User: The target is a BON domain-containing protein from Betaproteobacteria.

Target sequence: MKKTSLILLCSVFLFTACSTTPGQEAKAPSDPKLTGVALAAAVKGSLDNDLALQKFNLKVKAKDADVTIEGAVDEGEQIALAGMIAEKVKGVRYVDNKIDAKN

Starting binder: LNKEVKEFISLIQEFLKKNRDREKRRLIYMRFMEYMEARKEGKSDEEIREIIAASKEEIRYQMNN

Predicted structure:
Amino acid sequence: MKKTSLILLCSVFLFTACSTTPGQEAKAPSDPKLTGVALAAAVKGSLDNDLALQKFNLKVKAKDADVTIEGAVDEGEQIALAGMIAEKVKGVRYVDNKIDAKN
Amino acid sequence: LNKEVKEFISLIQEFLKKNRDREKRRLIYMRFMEYMEARKEGKSDEEIREIIAASKEEIRYQMNN
């Protein structure tokens, strides 16, 4: 009735498989051009760093070098501001601004 | 002044939704940046209206060309 030893073996096996199977990309090239998820994160950071826009928690998506911004702001001026900030981020080719203003 | 700003912003957004031309979009954002800098510097309402009027003329020109 001592079956607990087999369970412990499975736990160690899961740890080894989790560490070995995903493979670590040891390659860390300095890529001067951001795309996709990395570009979206860079744009999101720029928007969140802006004191007027950070409170809106704007969402950023990117596919290649095309960025989409979503969310809601208070005034139309803030939509244009978000678009301008995003378009200034290195690597952004086009910004699809889908932000809505309450006013 | 608030009505003029709302009209300016609406025109900018309408242009940007319809145009993917990088040079035209850069020109429009340059005009918006000029407006934002003038507001930040505390320029008078009359100065802001002049900037808006000139920018709106440029945007309408770019819409037709």

Reply: Every structure and binding effect here is a computer prediction, not a measurement.

User: The first candidate puts L16W in the binder's first helix and Y35V in its second. What happens?

Reply: The pair is expected to hurt greatly. In the starting binder, Leu16 only grazes the target's Tyr94, while Tyr35 lies against the target's Glu77 and hydrogen-bonds to it. The candidate cannot be placed reliably on the target. Valine's short, nonpolar side chain could be responsible, as could tryptophan's bulk.

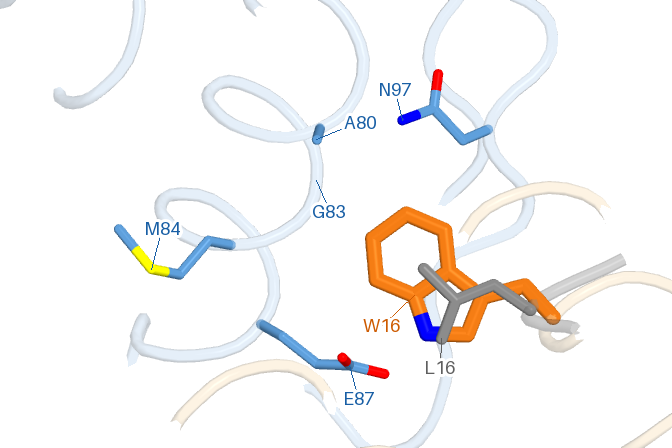
L16W overlaid on the earlier pose near target Ala80, Gly83, Met84 and Glu87, with the old side chain gray, the new one orange and target residues blue. Only one of the repeated predictions is pictured each time, with dashes for its possible hydrogen bonds; only those that persist from model to model count as bonds in the text.

User: What about N19T in the binder's loop, with Y29R in helix 2?

Reply: The predicted effect is strongly negative. Binder Asn19 has little contact with target Tyr94, but binder Tyr29 covers Gly83, Met84 and Glu87 on a target helix. No dependable binding mode remains. Arginine may be a poor replacement for a flat ring over glycine and methionine, though neither substitution is isolated.

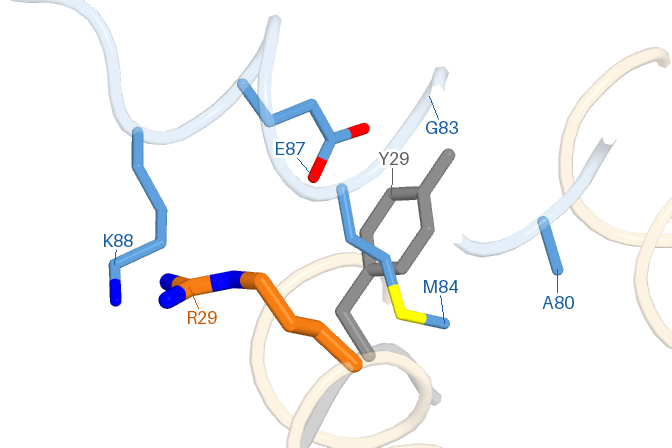
Y29R beside target Gly83, Met84, Glu87 and Lys88.

User: And F32T alone, also in helix 2?

Reply: It is expected to hurt badly. The binder's Phe32 rests on target Glu77, Ala80 and Leu81, and with threonine the docking becomes uncertain. A small polar side chain probably cannot cover this largely hydrophobic patch.

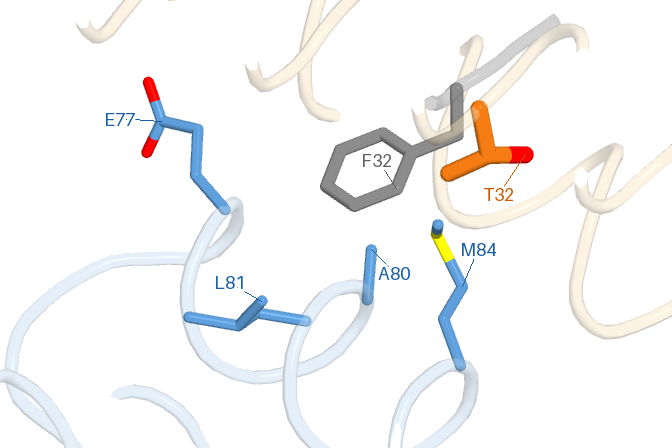
F32T with target Glu77, Ala80, Leu81 and Met84.

User: Further along that helix, what does R39N do?

Reply: Its predicted effect is about neutral. The binder's Arg39 just brushes target Glu77, and asparagine makes no lasting contact, so there seems little to lose in this model. The starting design remains the running best.

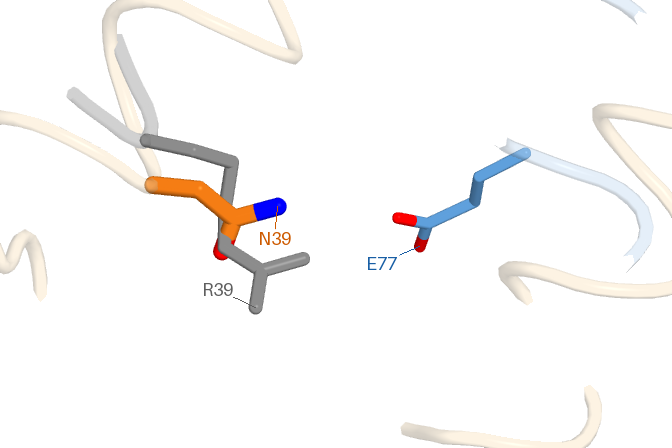
R39N near target Glu77.

User: How do R20V in the loop and R25L in helix 2 fare?

Reply: Together they are expected to hurt severely. Both binder arginines lean on target Tyr94, and Arg25 also forms a salt bridge with target Glu87 and a hydrogen bond to the backbone of target Val95. The candidate has no credible docked structure, plausibly because hydrocarbon side chains cannot supply those polar bonds.

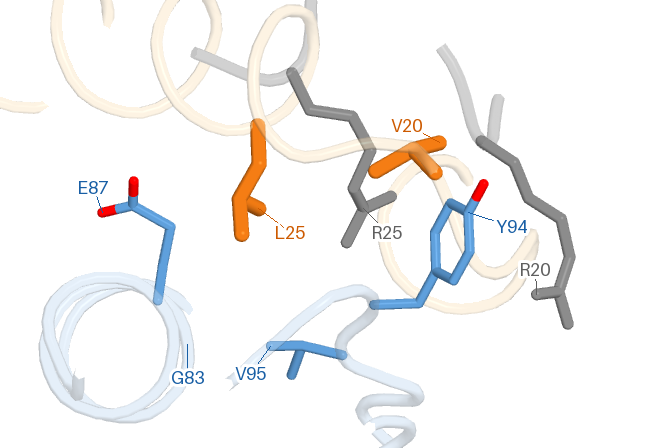
R25L and R20V with target Gly83, Glu87, Tyr94 and Val95.

User: What comes of I9V and L16I, both in helix 1?

Reply: The predicted effect is negative. Binder Val9 meets target Gly76 and Glu77 as isoleucine does, while position 16 trades a faint contact with target Tyr94 for one with Glu87. Elsewhere, the binder's Arg20 and Arg25 lose their packing against Tyr94, so the cost may be indirect.

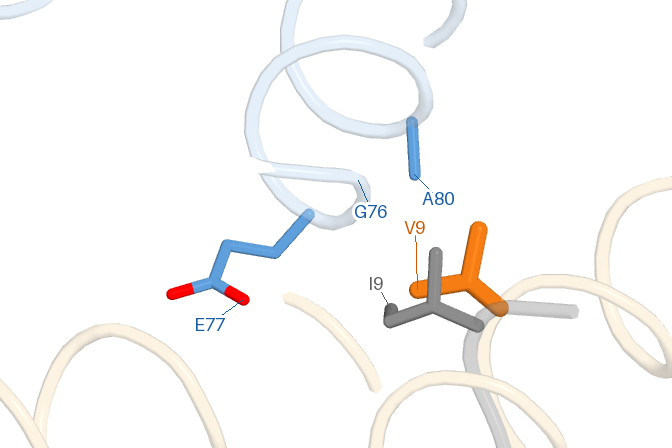
I9V beside target Gly76, Glu77 and Ala80.

User: Suppose N19T is paired with R22K, near the start of helix 2.

Reply: That is expected to help, and both substitutions enter the running best. Binder Thr19 skims target Tyr94 much as asparagine does. Whereas binder Arg22 hardly reaches target Arg93, Lys22 makes a salt bridge to target Glu87 and a hydrogen bond to the backbone of target Val92. These bonds may explain the gain, but threonine could contribute too.

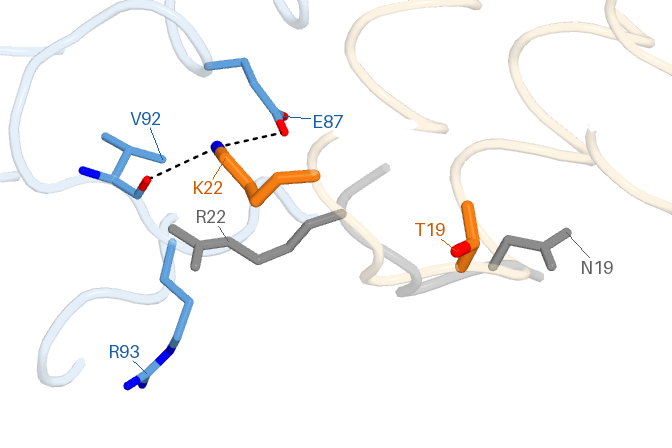
R22K and N19T with target Glu87, Val92 and Arg93.

User: On that design, what about Y35F and R39L in helix 2?

Reply: They have a large negative predicted effect. In the running best, target Glu77 receives a hydrogen bond from binder Tyr35 and now a salt bridge from binder Arg39. Neither replacement can make those bonds, and no reliable complex emerges. Removing both partners of the carboxylate at once is a likely cause.

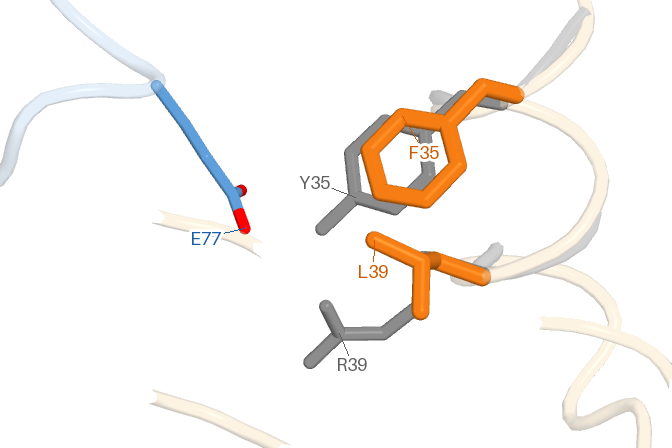
Y35F and R39L overlaid on the earlier pose beside target Glu77.

User: And Y35W by itself?

Reply: This substitution is expected to hurt. Binder Trp35 still lies against target Glu77 but lacks tyrosine's hydrogen bond to it. In this background, the larger ring apparently does not make up for the missing hydroxyl.

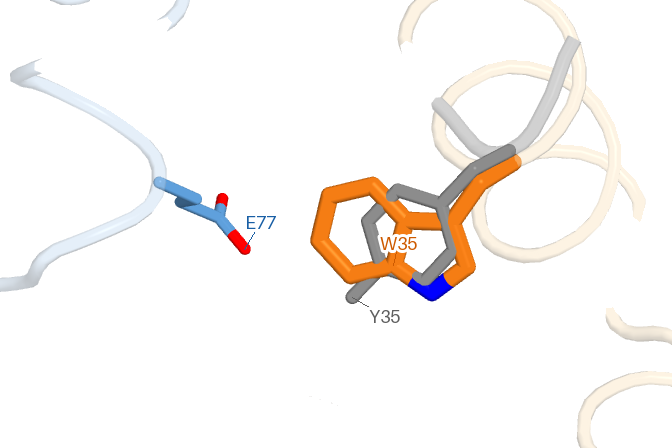
Y35W next to target Glu77.

User: What if K6R in helix 1 accompanies K22E?

Reply: The predicted effect is negative. Binder position 6 makes no persistent target contact with either side chain. At position 22, glutamate gives up lysine's bonds to target Glu87 and the Val92 backbone and gains nothing. An acid near Glu87 is plausibly unwelcome, although the pairing leaves that unproven.

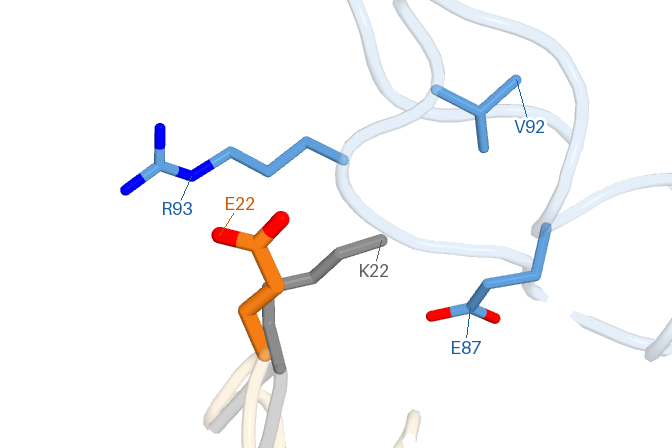
K22E with target Glu87, Val92 and Arg93.

User: How does F32Y compare with the running best?

Reply: It is expected to hurt a great deal. Binder Phe32 here nestles against target Ala80, Leu81 and Met84, and the tyrosine version finds no convincing placement. The only addition is a hydroxyl, which suggests this nonpolar patch lacks either room or a bonding partner for it.

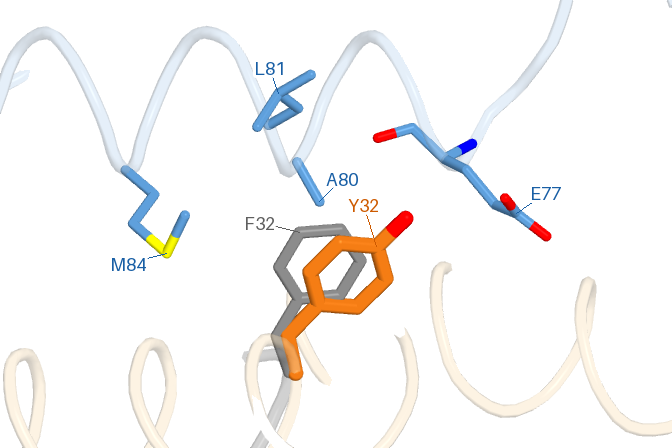
F32Y overlaid on the earlier pose among target Glu77, Ala80, Leu81 and Met84.

User: And F32Y together with Q13Y in helix 1?

Reply: Again the predicted effect is strongly negative. Binder Gln13 lightly touches target Ile79, Ala80 and Asn97, but the candidate's position is too uncertain to assign new contacts. Since F32Y does similar damage alone, this says little about tyrosine at position 13.

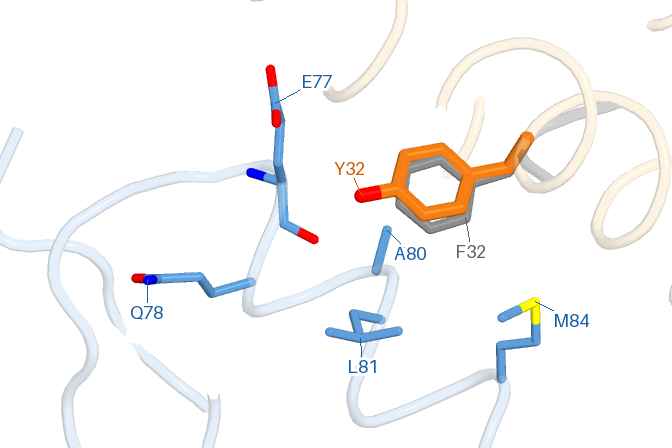
F32Y overlaid on the earlier pose with target Glu77, Gln78, Ala80, Leu81 and Met84.

User: What does Q13L do on its own?

Reply: It is expected to help. Glutamine's glancing contacts give way to packing of binder Leu13 against target Ile79 and Ala80. A hydrophobic side chain probably suits these nonpolar neighbours better than an amide does. As the only substitution, it earns the credit, and it joins N19T and R22K in the running best.

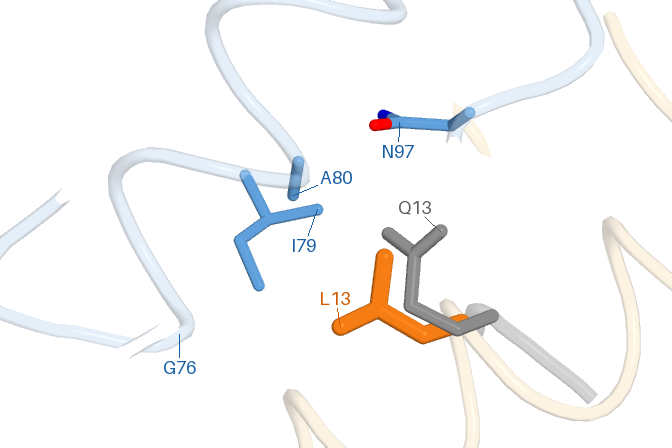
Q13L near target Gly76, Ile79, Ala80 and Asn97.

User: What about K22R, with R60L in helix 3?

Reply: Essentially no change is expected, and neither is kept. In the current model, binder Lys22 only skirts target Val92 and Arg93, without its earlier bonds, and arginine likewise just reaches Arg93. Those bonds therefore look dispensable. Binder position 60 has no stable contact before or after.

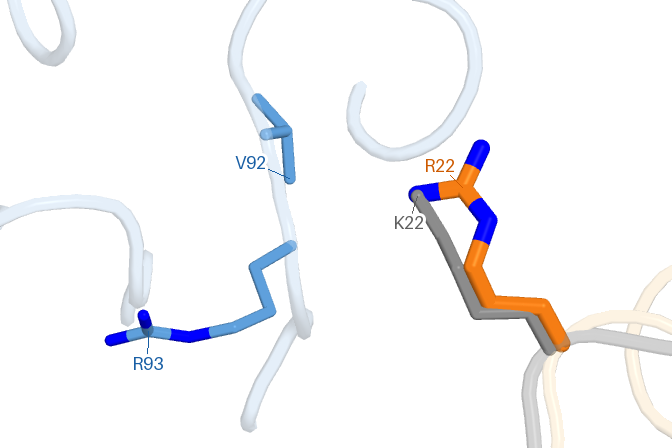
K22R beside target Val92 and Arg93.

User: In helix 1, how do V5I and I9L turn out?

Reply: They are expected to hurt. Binder Val5 has a marginal contact with target Glu77 that isoleucine lacks, while binder Leu9 keeps the packing on target Gly76 and Glu77. Such small contact differences do not really explain the result.

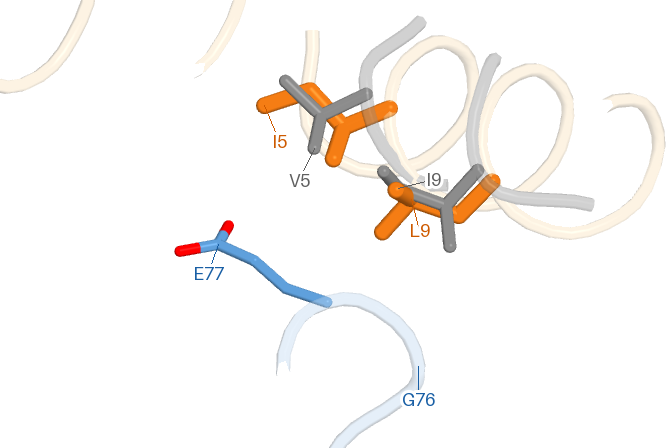
I9L and V5I with target Gly76 and Glu77.

User: What follows from L16N with Y29E?

Reply: The predicted effect is negative and large. Binder position 16 goes from grazing target Tyr94 to grazing Met84. Binder Glu29 keeps tyrosine's contact with target Met84 and adds a salt bridge to Lys88, but no longer covers Gly83 or Glu87. The binder shifts, and its Arg25 loses hold of target Tyr94 and the Val95 backbone. The new charge pair seems poor compensation for that rearrangement.

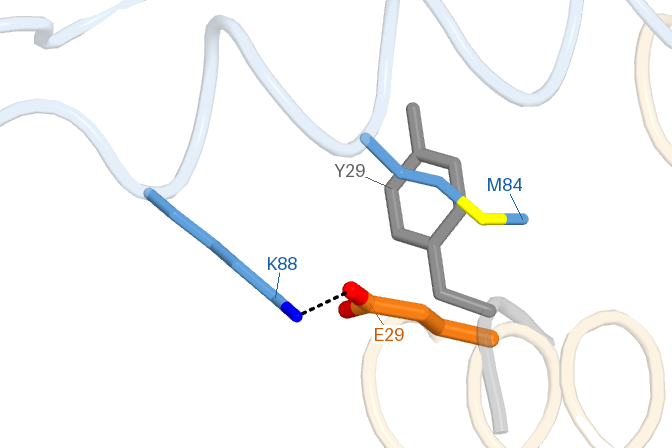
Y29E near target Met84 and Lys88, with the old binder overlaid on the new pose.

User: And the single substitution R25E?

Reply: It is expected to hurt heavily. Binder Arg25 engages target Glu87, Tyr94 and the Val95 backbone, whereas glutamate simply presses against Glu87, putting two negative charges together. Repulsion and the lost contacts probably both matter. Binder Lys22 picks up a salt bridge to Glu87 and a hydrogen bond to the backbone of target Arg93, evidently not enough to compensate.

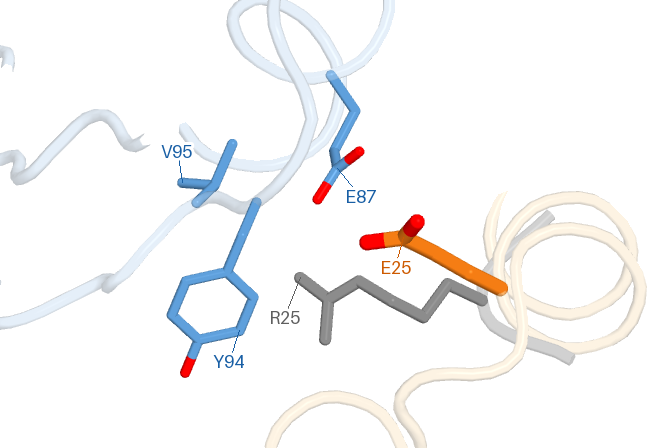
R25E with target Glu87, Tyr94 and Val95.

User: What happens when E14L in helix 1 is combined with Y35W?

Reply: The predicted effect is positive, and both are carried forward. Binder position 14 has no consistent target contact either way, while Trp35 exchanges tyrosine's hydrogen bond to target Glu77 for packing against it. Y35W alone is unfavorable in the earlier background, so the difference may come from E14L, from Leu13 now being present, or from the combination. The contacts do not settle it.

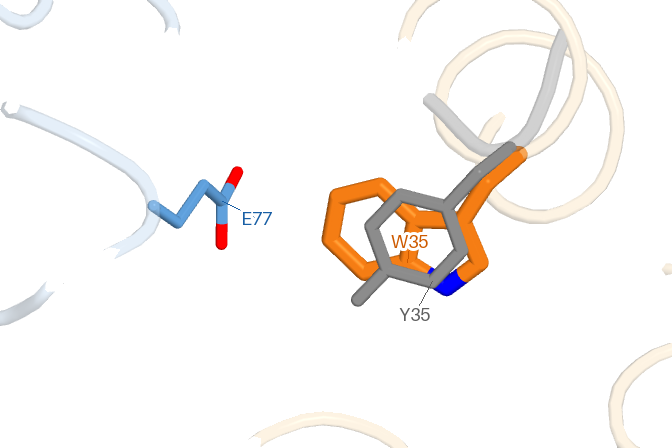
Y35W beside target Glu77.

User: How about I12L in helix 1 and M36L in helix 2?

Reply: The predicted effect is roughly neutral, so the running best stands. Binder position 12 stays at the fringe of target Ala80. Binder Met36 sits against target Leu81, while leucine makes only light contacts with target Glu77, Leu81 and Met84, suggesting some tolerance for a different hydrophobic shape.

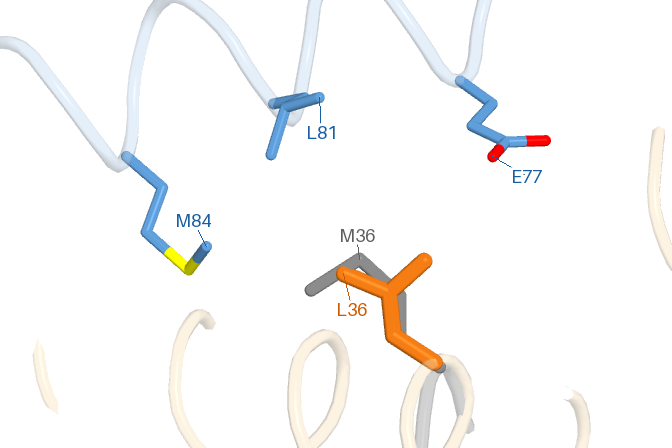
M36L among target Glu77, Leu81 and Met84.

User: Which design is best overall, and what does this target want from a binder?

Reply: The best carries Q13L, E14L, N19T, R22K and Y35W. Together they are expected to help greatly relative to the start, and the interface is modelled with confidence.

Final binder: LNKEVKEFISLILLFLKKTRDKEKRRLIYMRFMEWMEARKEGKSDEEIREIIAASKEEIRYQMNN

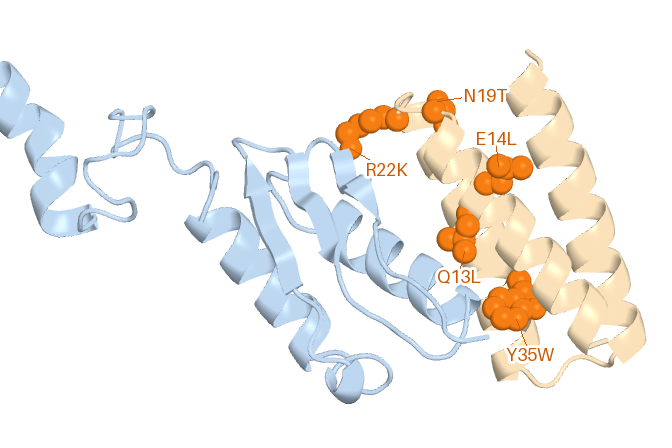
The whole final complex, with the target pale blue, the binder pale orange and side chains that differ from the start as orange spheres.

The predictions favor hydrophobic coverage of the target helix running from Gly76 to Lys88. At the centre, binder Phe32 covers target Ala80, Leu81 and Met84, and binder Tyr29 lays its ring across target Gly83, Met84 and Glu87. Around them, the binder's Ile9 meets target Gly76 and Glu77, its Leu13 meets Gly76, Ile79 and Ala80, and its Met36 meets Leu81.

They also favor partners for the target's two glutamates on that helix. Binder Arg25 pairs with Glu87 while reaching the target strand at Tyr94 and Val95, with binder Arg20 also resting on Tyr94. Target Glu77 takes an aromatic ring at binder position 35, tyrosine or, in the final background, tryptophan, alongside a salt bridge from binder Arg39.

The clearest things to avoid in the binder, by these predictions, are threonine or tyrosine at position 32 and an acid at 25. Paired substitutions also argue, less directly, against a charge at 29, an acid at 22, and stripping the polar groups from 35 and 39 together.